# Mutations in a minibinder for Kojic acid related protein 6

The target was Kojic acid related protein 6 from Aspergillus.

Target sequence: MFSRTIPAAARLFSTTGKPPAGIPVIVCGRTSQIGDVVREELQPEYEVTHLFLSPATAKSEIPALLRQTGSTTSTETDKSPAAIIMGGGYTQTDLQEIRAASQGPDTKPVAWLKVDPAKTPSSIPVGPEYGRAVAKRTKDRLDELVRNGGIDRDEVHFI

Starting binder sequence: SKYLSNAEMVRVVDEFMDEFGGMSEDEGVEVAEELAGMMSEKNVEAMMEKFLRDFGFPNVYEQVKKLKSPEARFERFKELVRQMLR

Computed backbone of the complex, before any changes:
């Protein structure tokens, strides 16, 4: 039972009914249908701040997002991504190119989670059920990385 | 008219995949039909394999491959395109 609406200590006037925002992550997929399912299933622990639907768009935009550590003019400091999730529709070449474009001295290290499409059973239908299966594997690995501090290292994790 | 070469097929399929996430179900199927109409039977098979593998569905492509006729395989492919955009 959630009873946060009545008198509270150090959180009196500033306490809201809203839970804290989840850990920010980027998702690279191919369709909004599957991407939206992944976004929903990753809540509440992980907030998908950007969903890219093509490698070209991901290559052009992700590097700047990783250089925006601390945000320039807003509360986006808490929105700097901790992880990049690359769906099964991204190749090893896509991963390598996006990672290479994102490297630099001013770039925040992030965990790279690459979905291995061979690990999804062929019995799972294309569409929302596929998205749920991928999201579960993603969430389990993110939880592990958060627990062991791996989320702060620039490494590739196949899931 | 003249069929696309294999290299041209790869390029147009990459363009199709890059634009795919913004298509409606009917648009996705229409584009697949238009592309197939510009390709040899061999390159239609290559397009279906490339599309499904690169979109992360290699196990689904293996099931499509088991269908007996090129027509059955392409009809199944169009059904899958529709499902991906539904």
């Amino acid at each position: 039972m959630f009873s946060r609406t009545i008198p509270a200590a150090a959180r009196l006037f500033s306490t809201t009914g809203k839970p804290p925002a989840g850990i920010p992550v980027i998702v690279c997929g191919r369709t909004s249908q599957i991407g939206d399912v992944v976004r929903e299933e990753l809540q509440p622990e992980y907030e998908v701040t950007h969903l890219f639907l093509s490698p070209a768009t991901a290559k052009s935009e992700i590097p700047a997002l990783l250089r925006q550590t601390g945000s320039t003019t807003s509360t986006e400091t808490d929105k700097s991504p901790a992880a990049i999730i690359m769906g099964g529709g991204y190749t090893q070449t896509d991963l390598q190119e996006i990672r290479a474009a994102s490297q630099g001295p001013d770039t925040k290290p992030v965990a790279w989670l690459k979905v291995d499409p061979a690990k999804t059973p062929s019995s799972i239908p294309v569409g929302p059920e596929y998205g749920r299966a991928v999201a579960k594997r993603t969430k389990d690995r993110l939880d592990e990385l958060v627990r062991n501090g791996g989320i702060d290292r620039d490494e590739v994790h196949f899931i | 008219s003249k069929y696309l070469s294999n290299a041209e097929m790869v390029r147009v399929v990459d363009e199709f995949m890059d634009e795919f996430g913004g298509m409606s179900e009917d648009e996705g199927v229409e584009v697949a039909e238009e592309l197939a109409g510009m390709m040899s039977e061999k390159n239609v098979e290559a397009m279906m394999e490339k599309f499904l593998r690169d979109f992360g569905f290699p196990n689904v492509y293996e099931q499509v491959k088991k269908l007996k006729s090129p027509e059955a395989r392409f009809e199944r492919f169009k059904e899958l395109v529709r499902q991906m955009l539904r």

Nothing here was measured experimentally; both structures and binding effects are computational predictions.

## Phe55Met

Phe55Met, in helix 3 of the binder, outperformed the starting design by a wide margin in silico. Phe55 had rested against target Arg30, and methionine kept that partner. The likely difference was fit, since a slender, flexible side chain can follow the aliphatic stem of an arginine more easily than a rigid ring can. This variant became the best design so far.

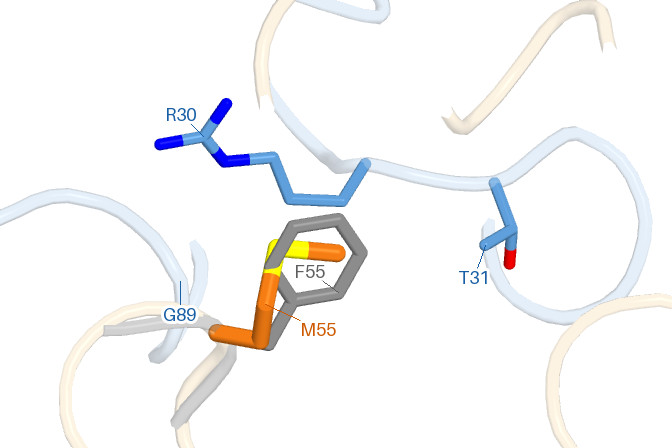
Phe55Met, with the old side chain in gray, the new one in orange and target Arg30, Thr31 and Gly89 in blue. Dashes in these pictures mark polar contacts in a single prediction; the text follows the consensus of the predictions, so the two can differ.

## Asp18Val + Asp54His

This pair came out behind the best design so far in the prediction and was dropped. In helix 1, valine gave up the salt bridge from Asp18 to target Arg30, and binder Met17 lost its backbone hydrogen bond to the same arginine. In helix 3, Asp54 had only grazed the target, whereas His54 lay against Arg30 and hydrogen-bonded to it. Those new contacts apparently did not repay the losses.

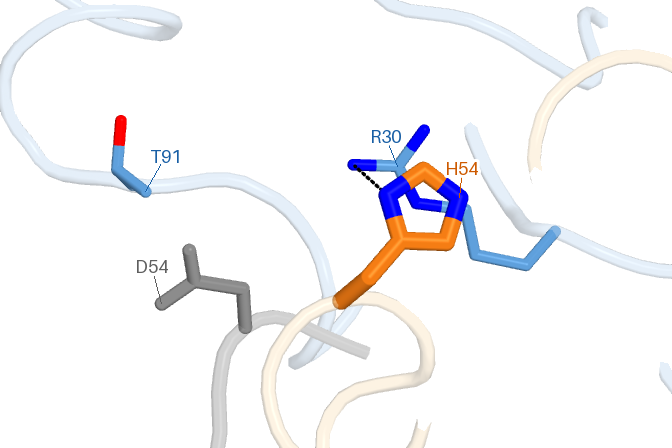
Asp54His, shown with target Arg30 and Thr91.

## Met55His

Met55His was predicted to be very damaging. Methionine had lain against target Arg30, but with histidine the binder could not be placed reliably, leaving no new contacts to interpret. A rigid, polar ring is plausibly a poor substitute for a pliable, nonpolar chain beside an arginine. Met55 stayed.

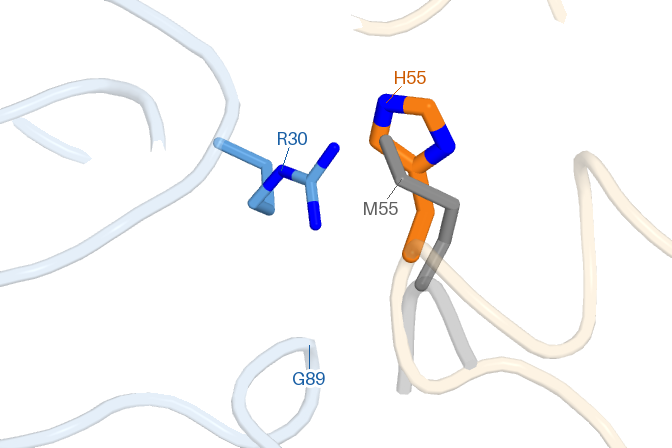
Met55His, shown with target Arg30 and Gly89.

## Met55Ile + Pro58Ala

Together, Met55Ile + Pro58Ala greatly underperformed the best design so far in silico. Ile55 still reached target Arg30, but Ala58, in helix 4, lost the proline's contact with target Pro117. The binder also lost the Met17 hydrogen bond and Asp18 salt bridge to Arg30, along with the bond from Asn59 to the backbone of target Thr120. Such scattered losses suggest that it sat differently, though either mutation could have been responsible. Neither was kept.

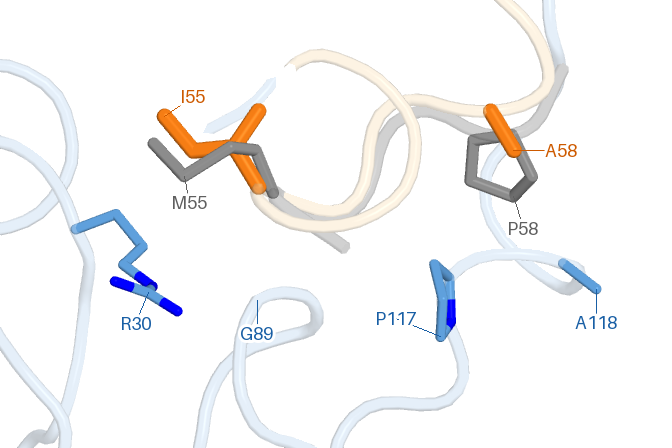
Met55Ile + Pro58Ala, with target Arg30, Gly89, Pro117 and Ala118.

## Met84Lys

In helix 5, Met84Lys was predicted to be severely harmful and was set aside. Met84 had made a hydrophobic contact with target Val126, and the variant gave no trustworthy model of the complex. Lysine has a similar reach to methionine, but its charged tip is costly to remove from water, which probably made it a poor neighbor for the valine.

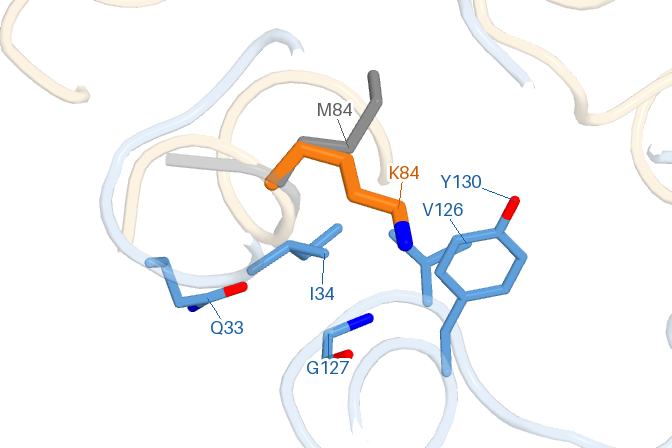
Met84Lys laid onto the earlier design's pose, with target Gln33, Ile34, Val126, Gly127 and Tyr130.

## Gly56Phe

The loop mutation Gly56Phe came out behind in the prediction. Glycine had only skimmed the target, while the new ring settled against target Gly88 and Gly89. However, binder Pro58 left target Pro117, and binder Asn59 lost its hydrogen bond to the Thr120 backbone. Making room for the ring may have displaced the residues just after it, so glycine was retained.

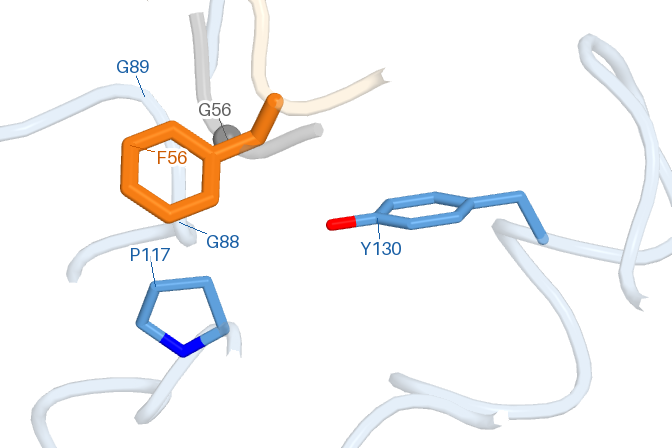
Gly56Phe, shown with target Gly88, Gly89, Pro117 and Tyr130.

## Asp54His

On its own, Asp54His underperformed the best design so far in silico. Where aspartate had made only glancing contact, the His54 backbone hydrogen-bonded to target Arg30, and binder Gly21, Gln83 and Met84 gained contacts elsewhere. Yet binder Met17 and Asp18 both let go of Arg30, even though Asp18 was present this time. Histidine here therefore seemed to disturb the hold of helix 1 on the arginine, and it was not kept.

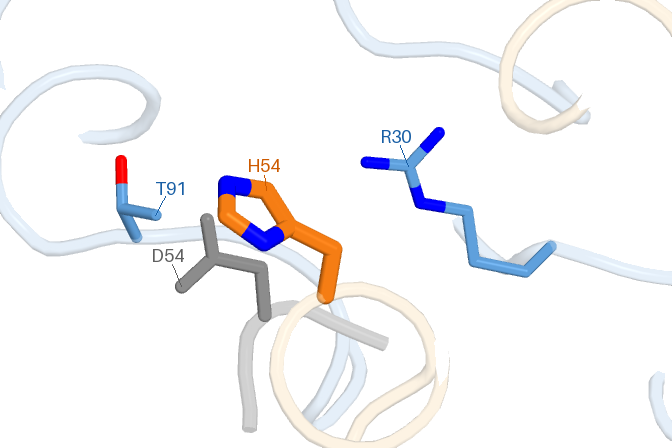
The single mutation Asp54His, with target Arg30 and Thr91.

## Phe20Ile

Phe20Ile, in helix 1, was predicted to be advantageous. Phe20 had leaned on target Thr31, whereas the smaller isoleucine hardly reached Thr31 or Arg30. The gains appeared in binder helix 5: Gln83 met target Val126, the Met84 backbone hydrogen-bonded to Thr31, and Leu85 settled against Thr31. Removing the ring probably let that helix approach more closely. Ile20 joined Met55 in the best design so far.

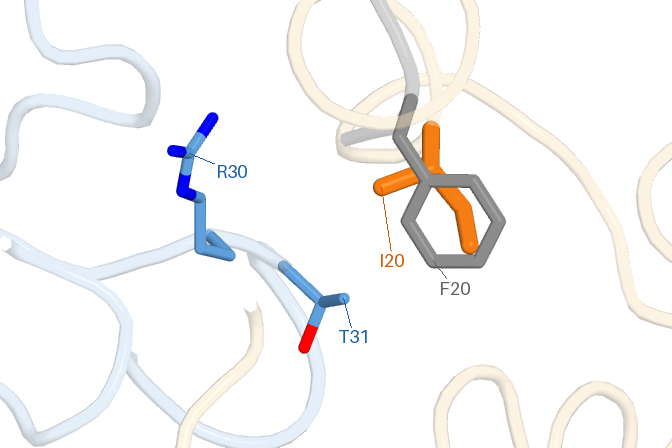
Phe20Ile, shown with target Arg30 and Thr31.

## Met17Ala + Met84Gln

The prediction put Met17Ala + Met84Gln far behind, and both methionines stayed. Met17 had hydrogen-bonded through its backbone to target Arg30, while Met84 bonded likewise to Thr31 and touched Val126. The variant had no dependable binding geometry. A polar residue at binder position 84 recalls the lysine result, but shortening Met17 could also have mattered, and the pair did not separate the two effects.

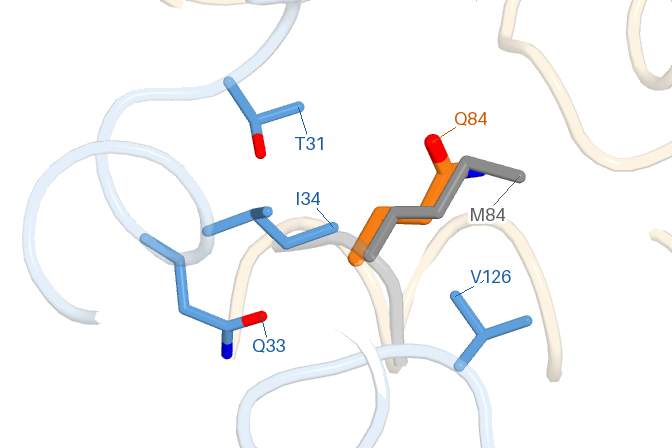
Met84Gln, shown with target Thr31, Gln33, Ile34 and Val126.

## Met48Ile + Gln63Asp

Met48Ile + Gln63Asp came out ahead in the prediction, and both mutations entered the best design so far. In helix 4, Gln63 had only brushed target Ser122, but Asp63 hydrogen-bonded to it, a natural pairing of carboxylate and hydroxyl. Binder Val60 replaced Asn59 against that serine, while the Met84 backbone bond to target Thr31 disappeared. Position 48, in binder helix 3, had no lasting target contact before or after. Asp63 offers the more visible explanation, although Ile48 may have contributed through the fold.

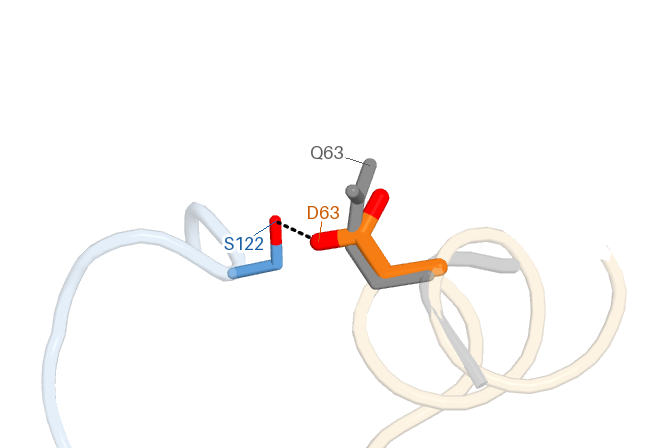
Gln63Asp, shown with target Ser122.

## Arg86Asn

At the binder's C terminus, Arg86Asn was predicted to be harmless, leaving the variant about level with the best design so far. Both side chains merely grazed target Gln33, and asparagine also skimmed Pro128. Binder Met84 regained its backbone bond to target Thr31 and Leu85 leaned on Gln33, without evident benefit. Arg86 remained.

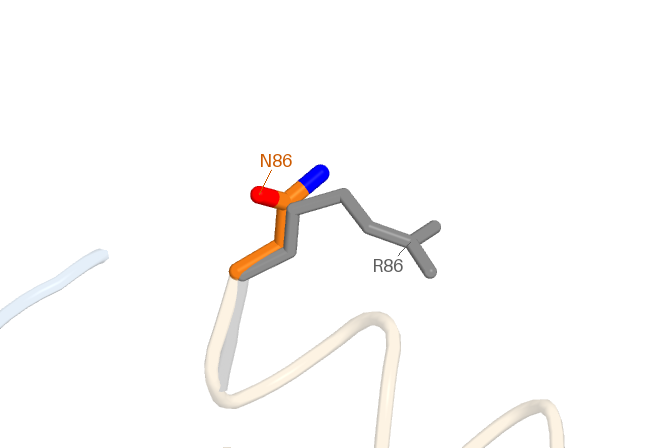
Arg86Asn, with no target residue near enough to be drawn.

## Asn59His + Gln83Glu

This double variant underperformed in silico and was dropped. Asn59 had hydrogen-bonded to the backbone of target Ala118 and Thr120, a job well suited to a small amide. His59 instead lay against target Ser122, which lost its contacts with binder Val60 and Asp63. In helix 5, Glu83 kept little of the glutamine's contact with target Val126. Either the disturbed hydrogen bonds or a charge near the valine could account for the result.

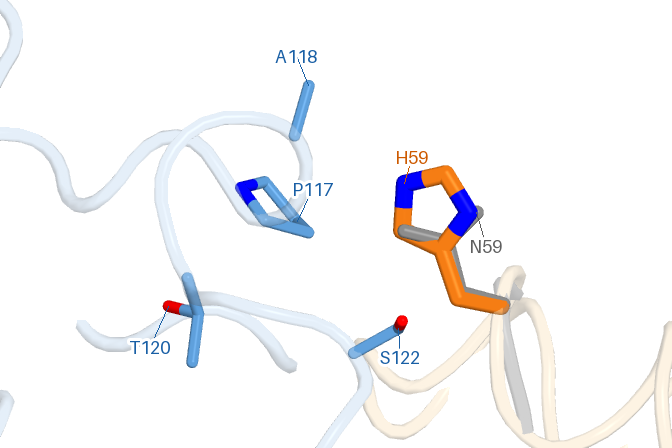
Asn59His, with the old binder laid onto the new pose beside target Pro117, Ala118, Thr120 and Ser122.

## Arg86Leu

Arg86Leu was predicted to be tolerated but offered no advantage. Arginine had scarcely reached target Gln33, whereas leucine found a nonpolar partner in target Pro128. As with asparagine, binder Met84 bonded to Thr31 and Leu85 rested on Gln33. Charged, polar and hydrophobic residues thus fared alike, suggesting that the terminal side chain mattered little. The mutation was not carried forward.

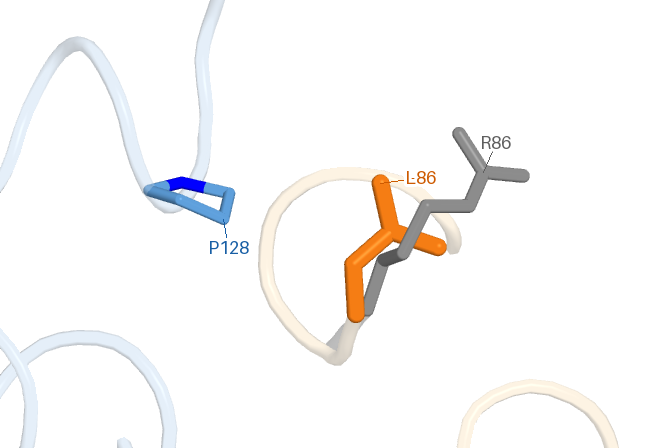
Arg86Leu, shown with target Pro128.

## Asp54Leu

Asp54Leu came out about even with the best design so far in the prediction and was not adopted. Aspartate had lightly touched target Gly88 and Gly89, and leucine added only faint contacts with Arg30 and Thr91. The negative charge therefore looked dispensable, and the earlier histidine result probably reflected that residue's own engagement with Arg30.

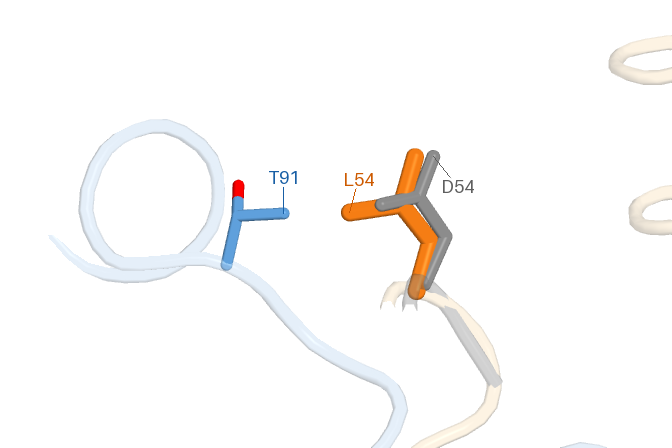
Asp54Leu, with the old binder laid onto the new pose beside target Thr91.

## Met55Val + Leu85Glu

The combination Met55Val + Leu85Glu was predicted to be highly damaging. Met55 had lain along target Arg30, while Leu85 touched Thr31 and hydrogen-bonded through its backbone to Gln33. No convincing arrangement of the complex emerged for the variant. Valine may have been too short and branched, and glutamate too polar for the leucine's place, but their separate effects were unresolved. Both were discarded.

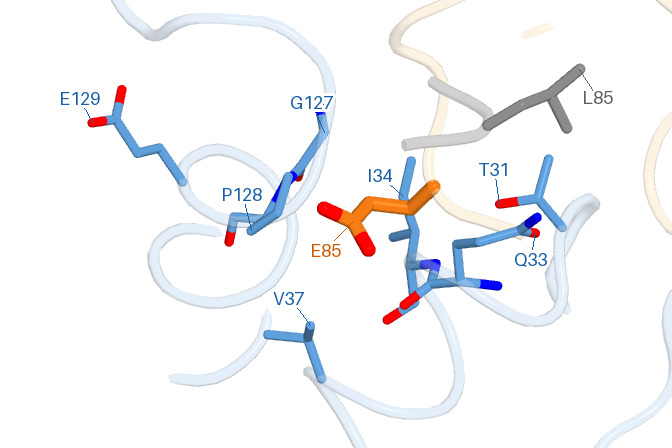
Leu85Glu laid onto the earlier design's pose, with target Thr31, Gln33, Ile34, Val37, Gly127, Pro128 and Glu129.

## Gly21Asp

In helix 1, Gly21Asp was predicted to be harmful. Gly21 had formed backbone-to-backbone hydrogen bonds with target Arg30 and Ser32. Aspartate instead pressed against Thr31 and Ser32 and bonded to Ser32 through its side chain. Binder Gly56, Asn59 and Arg86 gained contacts, but Met23 and Leu85 lost their backbone bonds to target Gln33, and Leu85 also left Thr31. Glycine probably allowed a closer meeting of the two backbones, and it stayed.

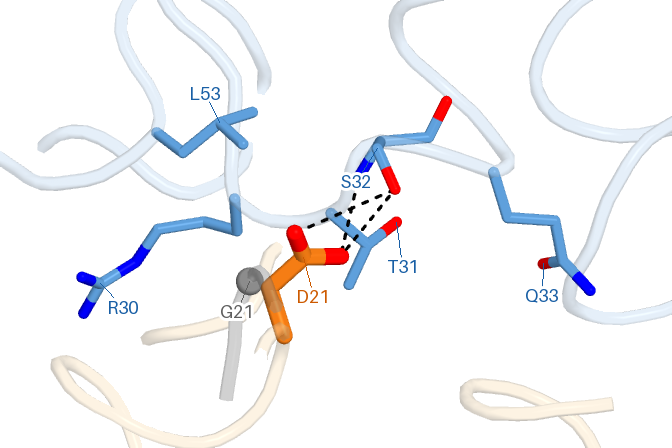
Gly21Asp, shown with target Arg30, Thr31, Ser32, Gln33 and Leu53.

## Met23Tyr

Met23Tyr made no appreciable difference in silico, so methionine was retained. This binder loop residue hydrogen-bonded to target Gln33 through its backbone, and tyrosine preserved that bond, while binder Leu85 gained a contact with Gln33. An interaction made by the main chain plausibly explains why the side chain could change.

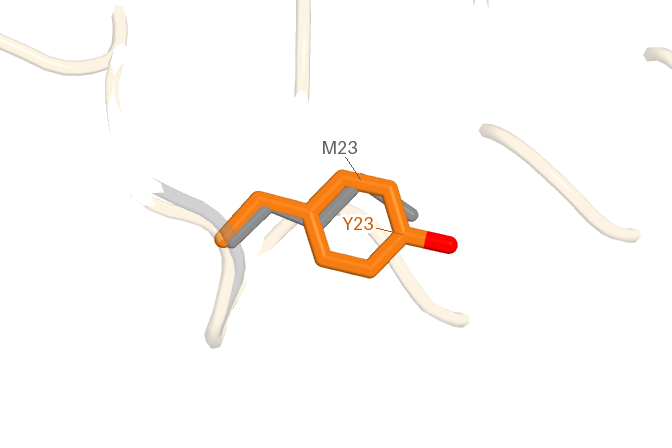
Met23Tyr, with no target residue close enough to be shown.

## Pro58Tyr + Gln83Leu

Pro58Tyr + Gln83Leu came out far behind the best design so far in the prediction. Locally, little seemed amiss: Tyr58 kept the contact with target Pro117 and added Ala118, and Leu83 still met Val126. Binder Met55, Asn59 and Met84 even gained contacts. However, binder Gly21 lost its hydrogen bonds to target Ser32, and Met23 its bond to Gln33. Replacing a compact proline with a large ring may have tilted the binder, though Leu83 could have contributed. Neither was kept.

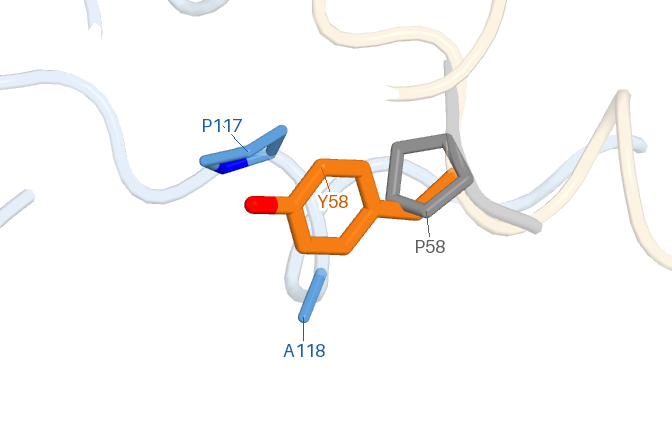
Pro58Tyr, shown with target Pro117 and Ala118.

## Phe20Ile + Met48Ile + Phe55Met + Gln63Asp

The best design overall carried these four mutations. It far outperformed the starting design in silico, and its interface was predicted with confidence.

Final binder sequence: SKYLSNAEMVRVVDEFMDEIGGMSEDEGVEVAEELAGMMSEKNVEAMIEKFLRDMGFPNVYEDVKKLKSPEARFERFKELVRQMLR

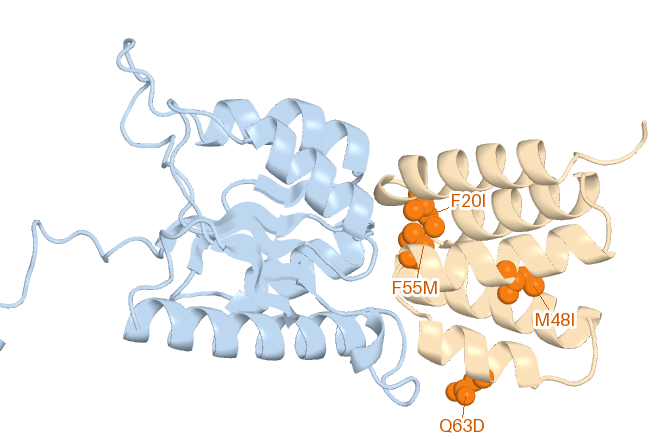
The whole final complex, with the target in pale blue, the binder in pale orange and side chains that differ from the start as orange spheres.

## What this target wants from a binder

The predictions favored a binder that held two stretches of the target at once. Along target Arg30 to Gln33, they favored flexible, nonpolar Met55 against the arginine, acidic Asp18 for the salt bridge, and Leu85 against Thr31. Binder Met17, Gly21, Met23 and Leu85 supplied backbone hydrogen bonds. Modest size appeared useful here, with isoleucine preferred to phenylalanine at binder position 20 and glycine to aspartate at 21.

Along target Pro117 to Tyr130, the favored design set compact Pro58 against Pro117, the Asn59 amide against the Ala118 and Thr120 backbone, and Val60 and the hydrogen-bond acceptor Asp63 beside Ser122. Target Val126 was met by a largely hydrophobic group of binder residues, Phe57, Leu80, Gln83 and Met84, with Phe57 also reaching Tyr130.

The clearest things to avoid in the binder were rings at 55, lysine at 84, histidine at 54, and bulk or charge of the kind tried at Gly56 and Gly21. Evidence against changing positions 17, 18, 58, 59, 83 and 85 came only from paired mutations and was less certain. Positions 23 and 86 tolerated the substitutions tried, as did 54 with leucine. Overall, the predictions favored preserving the polar network around target Arg30 to Gln33 and the Thr120 backbone over adding contacts at its expense.